# Substitutions in a nanobody against a cyanobacterial DUF1997 protein

Target, a DUF1997 domain-containing protein from Cyanobacteriota (possibly a single domain of it): MKQDSAEYQTFEASDENYYPDVSFRQPESGSADAPEEVEPIWFQTHFEDSMEMYADAETVAKHLNNHKTWFCQCASPMKAEPIGENGYDLLIGRFGAFGYRVEARIGLELLPPDAEGCYLIQTIPVPDYTSPGYEVDFRSAMKLVEIPSQEFAADWPSAERAKLPPAITSATWKLDLAVGVCFPKFIRSMSQPLIEKTGDALLEKIIKQVNRRLTYKTQLVFHESLGIPFPKNPKKH

Starting binder, a nanobody (VHH): EVQLVESGGGVVQPGGSLRLSCVASRITVSGRAMAWYRQTPGNQRDWLATIFRGDRPLYADSVKGRFTVSRDNAKNTVYLQMNSLRPEDTALYYCRDTRYRYWGQGTLVTVSS

In silico complex, binder last:
């Protein structure tokens, strides 16, 4: 009997210590059946992260601005379809907690950088779709910062540091995620503050794993598509 | 500290309308989901409506079609437009910031003939 990926999300959870077991029993009353008179219970997380691109900021910005060339590939195996100029209809996957599961589908908008060079990604409505018993409120604000390679790779062996261009670009972001779920009655009878704290911790674990995977795929696609060397820090992965 | 101040309550006749306001300080209403509740004496608070960051509303069945939640980001304010009011809508009305899970002091609505 195999408990393989039949009920797992499309992204990898390589560290089982960071992901709760998402093989929960499929809830009978999925979120689609009970939204109208049920107050959402909210879960939230916020954190900062960064990814390194081994090119100058102008080269990185040109690539990032052309999101149609990379977004769907980086989102794979999550299914993504374009919405208008800067949006995507994204099937995130299935998520579960407290014996209850929901399949998450969201719209994301990847805005062009503003006058200060800030990239905003945020949730938008999916046309002709109303999420059944859940809402996702995501916002990420990213900036590009050039860093001298000698500063960035100060602790690298000299041979590996020499493979870097004179400056690299760090894409640094703050993200803010809130998820509201209209749970069935048996869950709502539990202590709401306890549910909120437990769900916040679970959400944080899930989004950090998704973020880590998408960060790596974005770096990989950028460097491979442009033929830019992507040496690794020997002390990191 | 986060503060939420409700206003706009008062006495109205059945069938009347009121618009409640919730002014937030030390947070921005545009960056989060905001909600309205009401409470009658001796009962727990009843959820009425939620407005999400993308301005999508969600309503309890008891008020759907009669109440409308909205926001004005420039004034950092969330509104609850209440139409076709009934005596059973008499209650203390609260707004809530779902992320910090704070409550306001409430504003009293009385619907009586």
């Amino acid at each position: 009997m195999k408990q393989d990926s039949a009920e797992y999300q499309t992204f990898e959870a390589s560290d089982e210590n960071y992901y709760p077991d998402v093989s929960f029993r499929q809830p009978e009353s999925g979120s689609a059946d009970a939204p109208e008179e049920v107050e959402p219970i909210w879960f939230q997380t916020h954190f900062e992260d960064s990814m390194e691109m081994y090119a100058d900021a102008e080269t990185v910005a040109k690539h990032l601005n052309n999101h149609k060339t990379w977004f769907c590939q980086c989102a794979s195996p999550m299914k993504a379809e374009p919405i208008g100029e800067n949006g995507y209809d994204l099937l995130i996957g299935r998520f579960g907690a407290f014996g209850y599961r929901v399949e998450a589908r969201i719209g994301l908008e990847l805005l062009p950088p503003d006058a200060e060079g800030c990239y905003l990604i945020q949730t938008i409505p999916v046309p002709d779709y109303t999420s059944p018993g859940y809402e996702v409120d995501f916002r990420s604000a990213m900036k590009l910062v050039e860093i001298p390679s000698q500063e960035f790779a100060a602790d690298w062996p000299s041979a590996e540091r020499a493979k870097l261009p004179p400056a690299i670009t760090s894409a640094t972001w703050k993200l803010d995620l809130a998820v509201g779920v209209c749970f069935p009655k048996f869950i709502r009878s539990m202590s709401q503050p306890l549910i909120e704290k437990t769900g916040d911790a679970l959400l944080e674990k899930i989004i950090k794993q998704v973020n880590r995977r998408l960060t790596y795929k974005t770096q990989l696609v950028f460097h491979e598509s442009l033929g830019i060397p992507f040496p690794k820090n020997p002390k990191k992965h | 500290e986060v503060q939420l101040v409700e206003s706009g309550g008062g006495v109205v006749q059945p069938g009347g309308s009121l618009r409640l306001s919730c002014v937030a300080s030390r947070i921005t209403v545009s960056g989060r989901a905001m909600a309205w509740y009401r409470q009658t004496p001796g009962n727990q608070r009843d959820w009425l409506a939620t407005i999400f960051r993308g301005d999508r509303p969600l309503y309890a069945d008891s008020v759907k079609g009669r109440f409308t939640v909205s926001r004005d980001n420039a004034k950092n304010t969330v509104y609850l437009q209440m139409n076709s009011l009934r005596p059973e809508d008499t209650a203390l009305y609260y707004c809530r910031d779902t992320r910090y899970r704070y409550w306001g002091q409430g504003t009293l609505v009385t619907v009586s003939s």

None of these binders was made or assayed; all structures and binding effects were computed. Residues were numbered sequentially along each chain, without an antibody numbering scheme.

The site was a largely acidic surface of strands and loops, bordered by a helix. In the starting model, binder A33, F52 and T98 gathered around target W42, while binder Y37, W47 and L58 lay along the target loop from V38 to P40. Binder arginines supplied the salt bridges: R53 to target D137, R56 to E135, R99 to D137 and D176, and R101 to E196 and D200 on the helix.

Each candidate was built on the best design so far, the incumbent, and compared with it.

## Around target W42 and the acidic strands

The first candidate carried T98S in CDR3, where the threonine had rested against target W42. With this substitution introduced, the prediction was tighter binding. S98 still met W42. Elsewhere, binder R53 traded its hydrogen bond to target Q122 for one to the V136 backbone and a salt bridge to E135. The backbone of binder Y59 bonded to target E37, and binder F52 lost its packing on W42. Removing a methyl group may have let the binder settle differently on the site. T98S was carried forward.

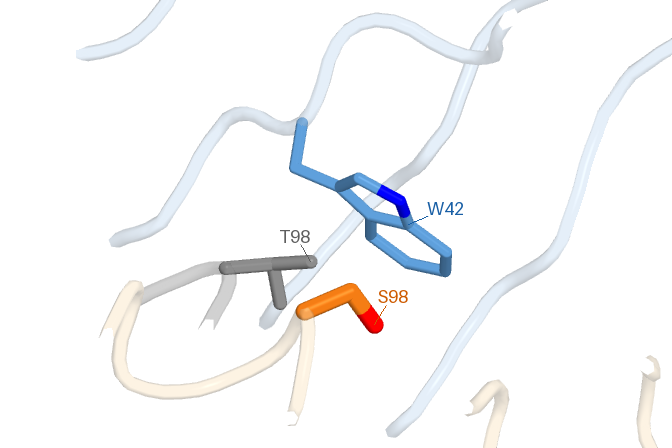
T98S beside target W42, with the old side chain in gray, the new one in orange and the target in blue. Throughout, dashed lines are the polar contacts of just the one model drawn; some don't hold up in repeat predictions, and the text doesn't count them.

R32Y+T50Y changed a CDR1 arginine that sat near the like charge of target R139 and a CDR2 threonine that grazed target P40. Compared with the incumbent, this candidate showed a large loss of predicted affinity. It could not be placed reliably on the target, so its contacts were unknown. A tyrosine at 50 may have been too bulky beside P40, outweighing any relief of repulsion at 32, but neither substitution was tried alone. The pair was dropped.

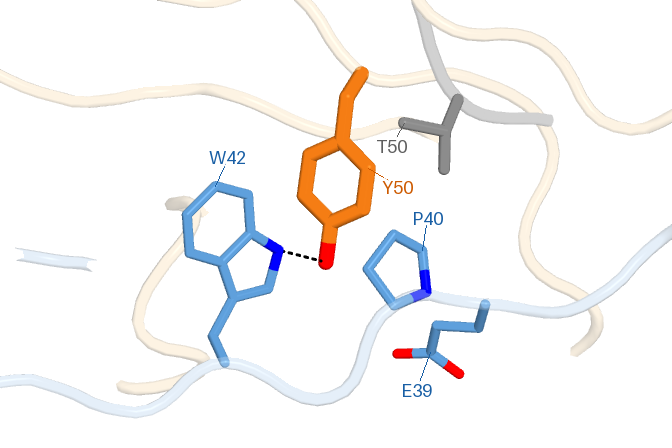
T50Y with target E39, P40 and W42.

R56D+R99E reversed two charges. Binder R56 in CDR2 had leaned on target T130, and R99 in CDR3 had paired with target D137 and D176 while lying against A178. Once both were introduced, the nanobody became a far weaker binder in the prediction, with no dependable bound arrangement. Carboxylates facing an acidic surface probably turned attraction into repulsion, although the share of each position was unresolved. The incumbent stayed.

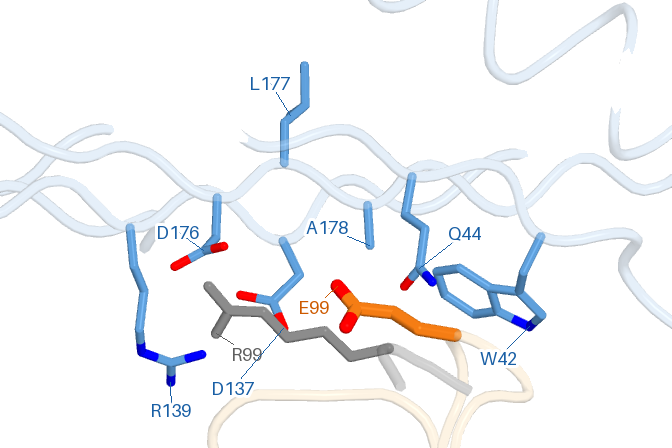
R99E, with the variant laid onto the earlier design's pose, among target residues including Q44, D137, D176 and A178.

A33G removed the CDR1 methyl group that touched target W42. Its computed effect on binding was strongly unfavorable, and no trustworthy complex emerged. The alanine probably filled a small space against the indole ring, and glycine may also have made the end of CDR1 too flexible. A33 was retained.

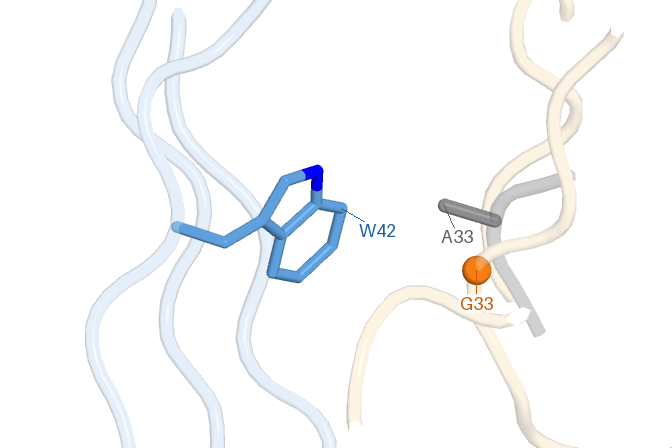
A33G next to target W42.

## CDR3 near the target helix

R101K exchanged one positive side chain for another in CDR3. Although R101 had reached the target helix in the starting model, it had no persistent contact in the incumbent. The substitution left the binder's modelled hold about as it was. K101 found no lasting partner either, which suggested that this position did not depend on arginine in particular. Whether the charge mattered went untested, and R101 stayed.

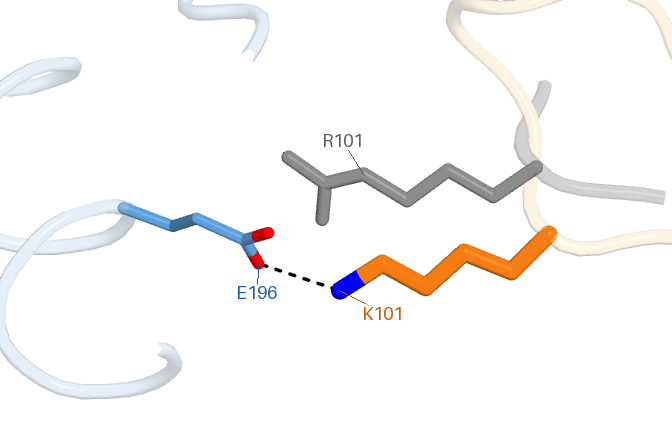
R101K near target E196, with the old binder laid onto the new pose.

## The CDR loops over the target strands

T28D+G54S altered a CDR1 and a CDR2 residue, neither in steady contact with the target. When the pair was introduced, predicted binding tightened. S54 formed a hydrogen bond to target E135, while D28 remained unengaged. Binder T50 now packed against target P40 and binder F52 returned to W42, though binder R53 lost its salt bridge to E135. The new hydroxyl, or a stiffer CDR2 without the glycine, might have helped, but the gain could not be assigned to either substitution. Both joined T98S in the incumbent.

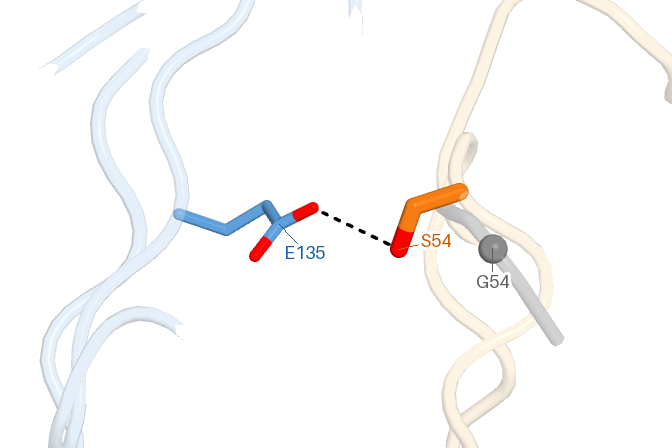
G54S with target E135.

R53P+L58S fell within CDR2. R53 had hydrogen-bonded to the side chain and backbone of target T123 and formed a salt bridge with D137, close to the positive R139. L58 had covered target E37 and P40. Relative to the incumbent, the candidate showed a steep drop in predicted affinity, and its position on the target was uncertain. Proline removed a charge and could have distorted the loop, while serine gave up hydrophobic surface; either might have been enough. Neither was kept.

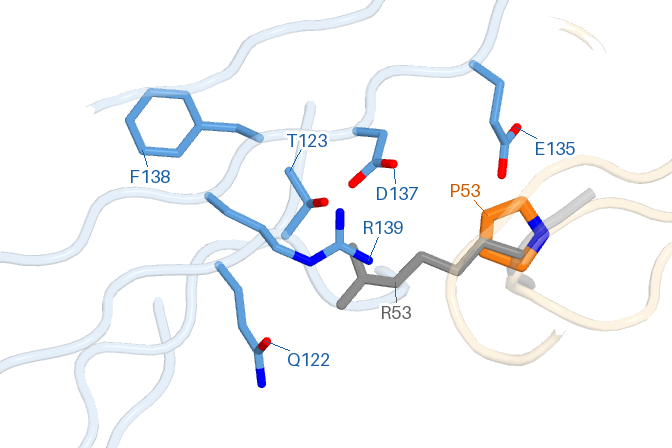
R53P, with the variant laid onto the earlier design's pose, near target residues including T123, D137 and R139.

S98G removed the remaining side chain at the CDR3 position resting on target W42. With glycine there, the nanobody was predicted to become a weaker binder. G98 made a backbone hydrogen bond to W42 in place of the packing, and binder R56 came away from target T130. Since serine had outperformed both threonine and glycine, the position seemed to suit a side chain just large enough to meet the ring. S98 stayed.

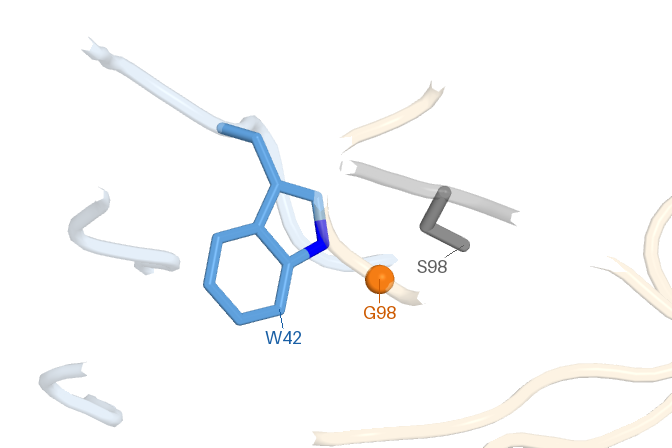
S98G beside target W42.

## Binder positions bordering the contact surface

M34K changed a CDR1 residue that followed A33 but made no sustained target contact itself. The computed effect on binding was favorable. K34 did not engage the target either, yet nearby contacts shifted. Binder R32 gained a salt bridge to target D176, the backbone of binder R53 bonded to E135, and binder R99 bonded to the D137 backbone. R53 released target T123, and binder W47 left target P40.

The benefit was presumably indirect, through a shift in CDR1 or added positive charge near an acidic site. This position usually points into a nanobody's core, so lysine could carry a folding cost. M34K entered the incumbent.

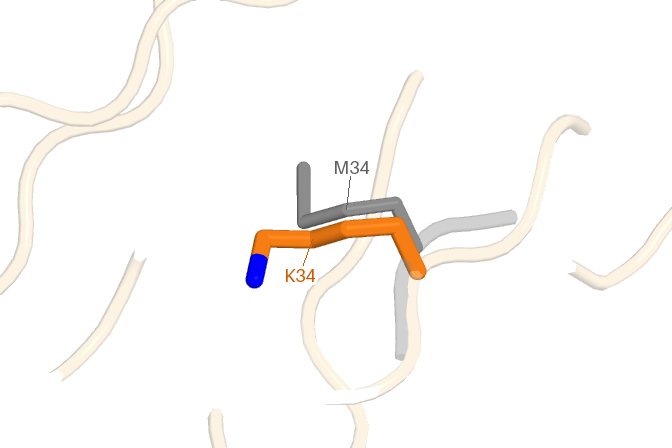
M34K, with no target residue close enough to be drawn.

Y100Q replaced a CDR3 aromatic residue that had no regular partner on the target. It left the binder's predicted hold tighter than the incumbent's. Q100 also stayed out of contact. Binder R56 gained a salt bridge to target E135, while the recent backbone hydrogen bonds involving binder R53 and R99 disappeared. These contacts did not clearly explain the gain. Y100Q was carried forward.

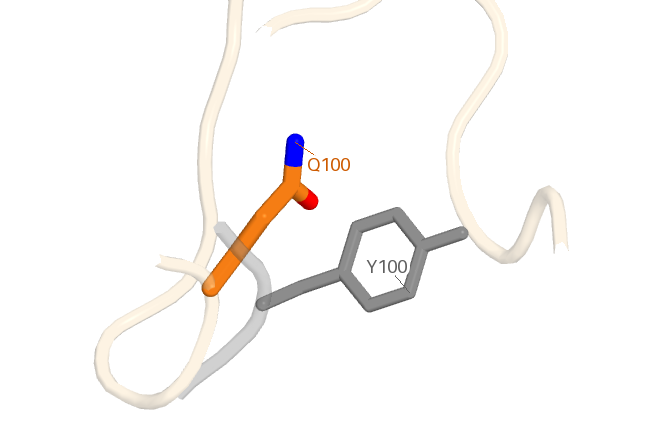
Y100Q, with no target residue near enough to appear.

## CDR2 between target E135 and P40

R56G removed a side chain that by then lay against target T130, hydrogen-bonded to S131 and paired with E135. Introducing it gave looser binding in the model. G56 kept none of those contacts. The backbone of binder R53 bonded to E135 and binder S54 settled against target P125, but these apparently could not make up for the arginine's reach and charge. R56 was retained.

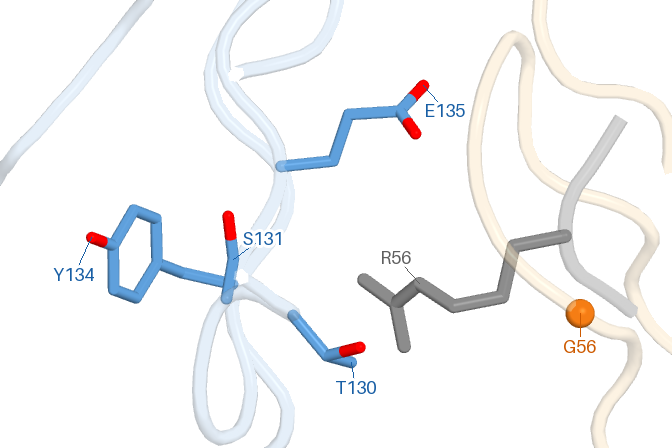
R56G with target T130, S131, Y134 and E135.

S54N enlarged a residue that, in the incumbent, only brushed target P125 and E135. In comparison, the candidate showed essentially no change in predicted affinity. N54 skimmed the same residues, suggesting that either small polar side chain fitted and that the serine's earlier hydrogen bond was no fixed anchor. The incumbent kept S54.

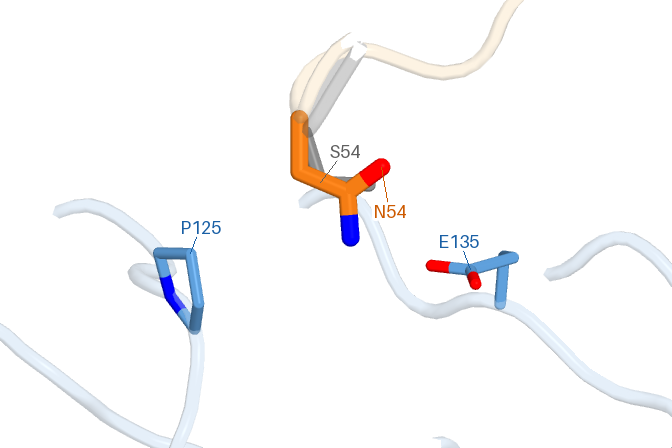
S54N near target P125 and E135.

T50L put a larger, nonpolar side chain where threonine sat against target P40. Once it was in place, the nanobody became a much weaker binder by prediction. L50 still touched P40, but binder L58 lost its own contact there, and the backbone of binder Y59 lost its bond to target E37. Binder D61 also moved away from the like charge of target E36. The extra bulk probably pushed this target loop away from the binder, a reading consistent with the earlier candidate containing T50Y. T50 stayed.

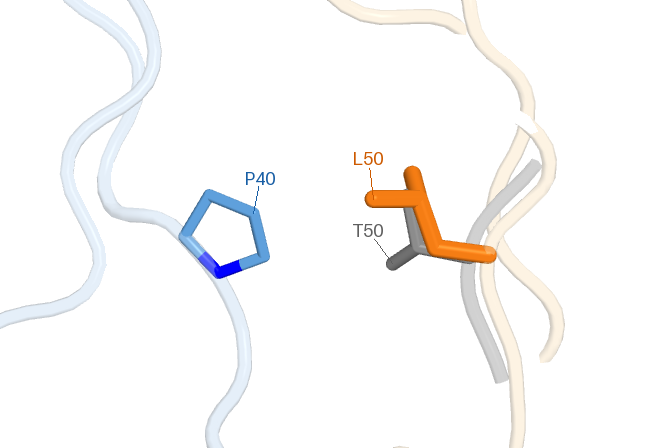
T50L against target P40.

T50I+R56Q changed both the threonine on target P40 and the arginine that engaged target T130, S131 and E135. The computed effect was strongly unfavorable, and there was no reliable complex from which to read contacts. Isoleucine may have crowded P40 or lacked a useful hydroxyl, and glutamine could not form the salt bridge. Both ideas agreed with the single substitutions at these positions, but this candidate did not separate them. It was set aside.

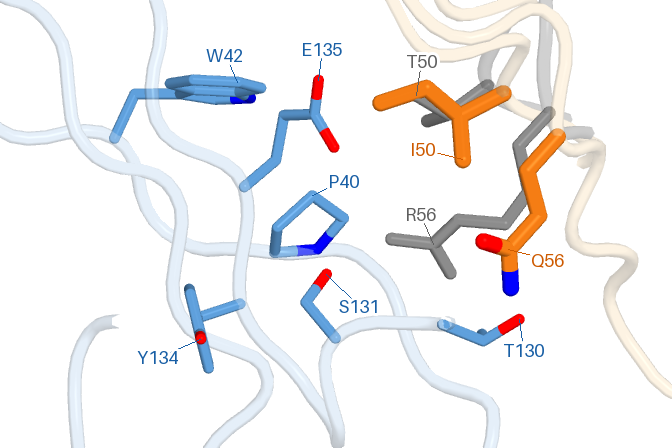
R56Q and T50I with target P40, W42, T130, S131, Y134 and E135.

## The whole interface

The best design overall carried T28D+M34K+G54S+T98S+Y100Q. Its interface was modelled with confidence, and its predicted binding was far better than that of the starting nanobody.

Final sequence: EVQLVESGGGVVQPGGSLRLSCVASRIDVSGRAKAWYRQTPGNQRDWLATIFRSDRPLYADSVKGRFTVSRDNAKNTVYLQMNSLRPEDTALYYCRDSRQRYWGQGTLVTVSS

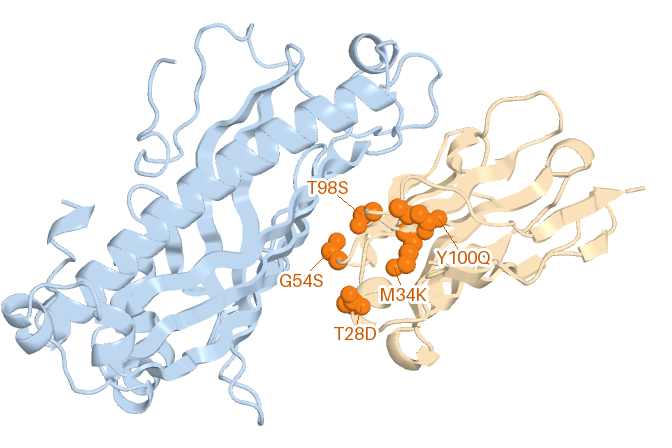
The final complex, with the target in pale blue, the binder in pale orange and the side chains that differ from the start as orange spheres.

The predictions favored a close fit around target W42 and P40. Binder A33 and S98 met W42 with small side chains, F52 spanned both target residues with its ring, and T50 and L58 lay on P40. Binder Y37, W47, Y59 and K64, none of them varied, held the adjoining target stretch from E37 to E39.

Around that center, the predictions favored long, positive side chains facing the target's acids: binder R56 at E135, R53 at D137, and R99 at D137 and D176. Of these, only R56 was substituted alone. Binder R101 reached target E196 and D200 in the final model, although lysine had served about equally well earlier. At the margins, serine or asparagine suited binder position 54, and K34 and Q100 were preferred without steady contacts of their own.

The changes to avoid, by these predictions, were glycine at binder positions 33, 56 or 98, a side chain larger than threonine at 50, and combinations that removed or reversed the positive charges facing the acidic strands.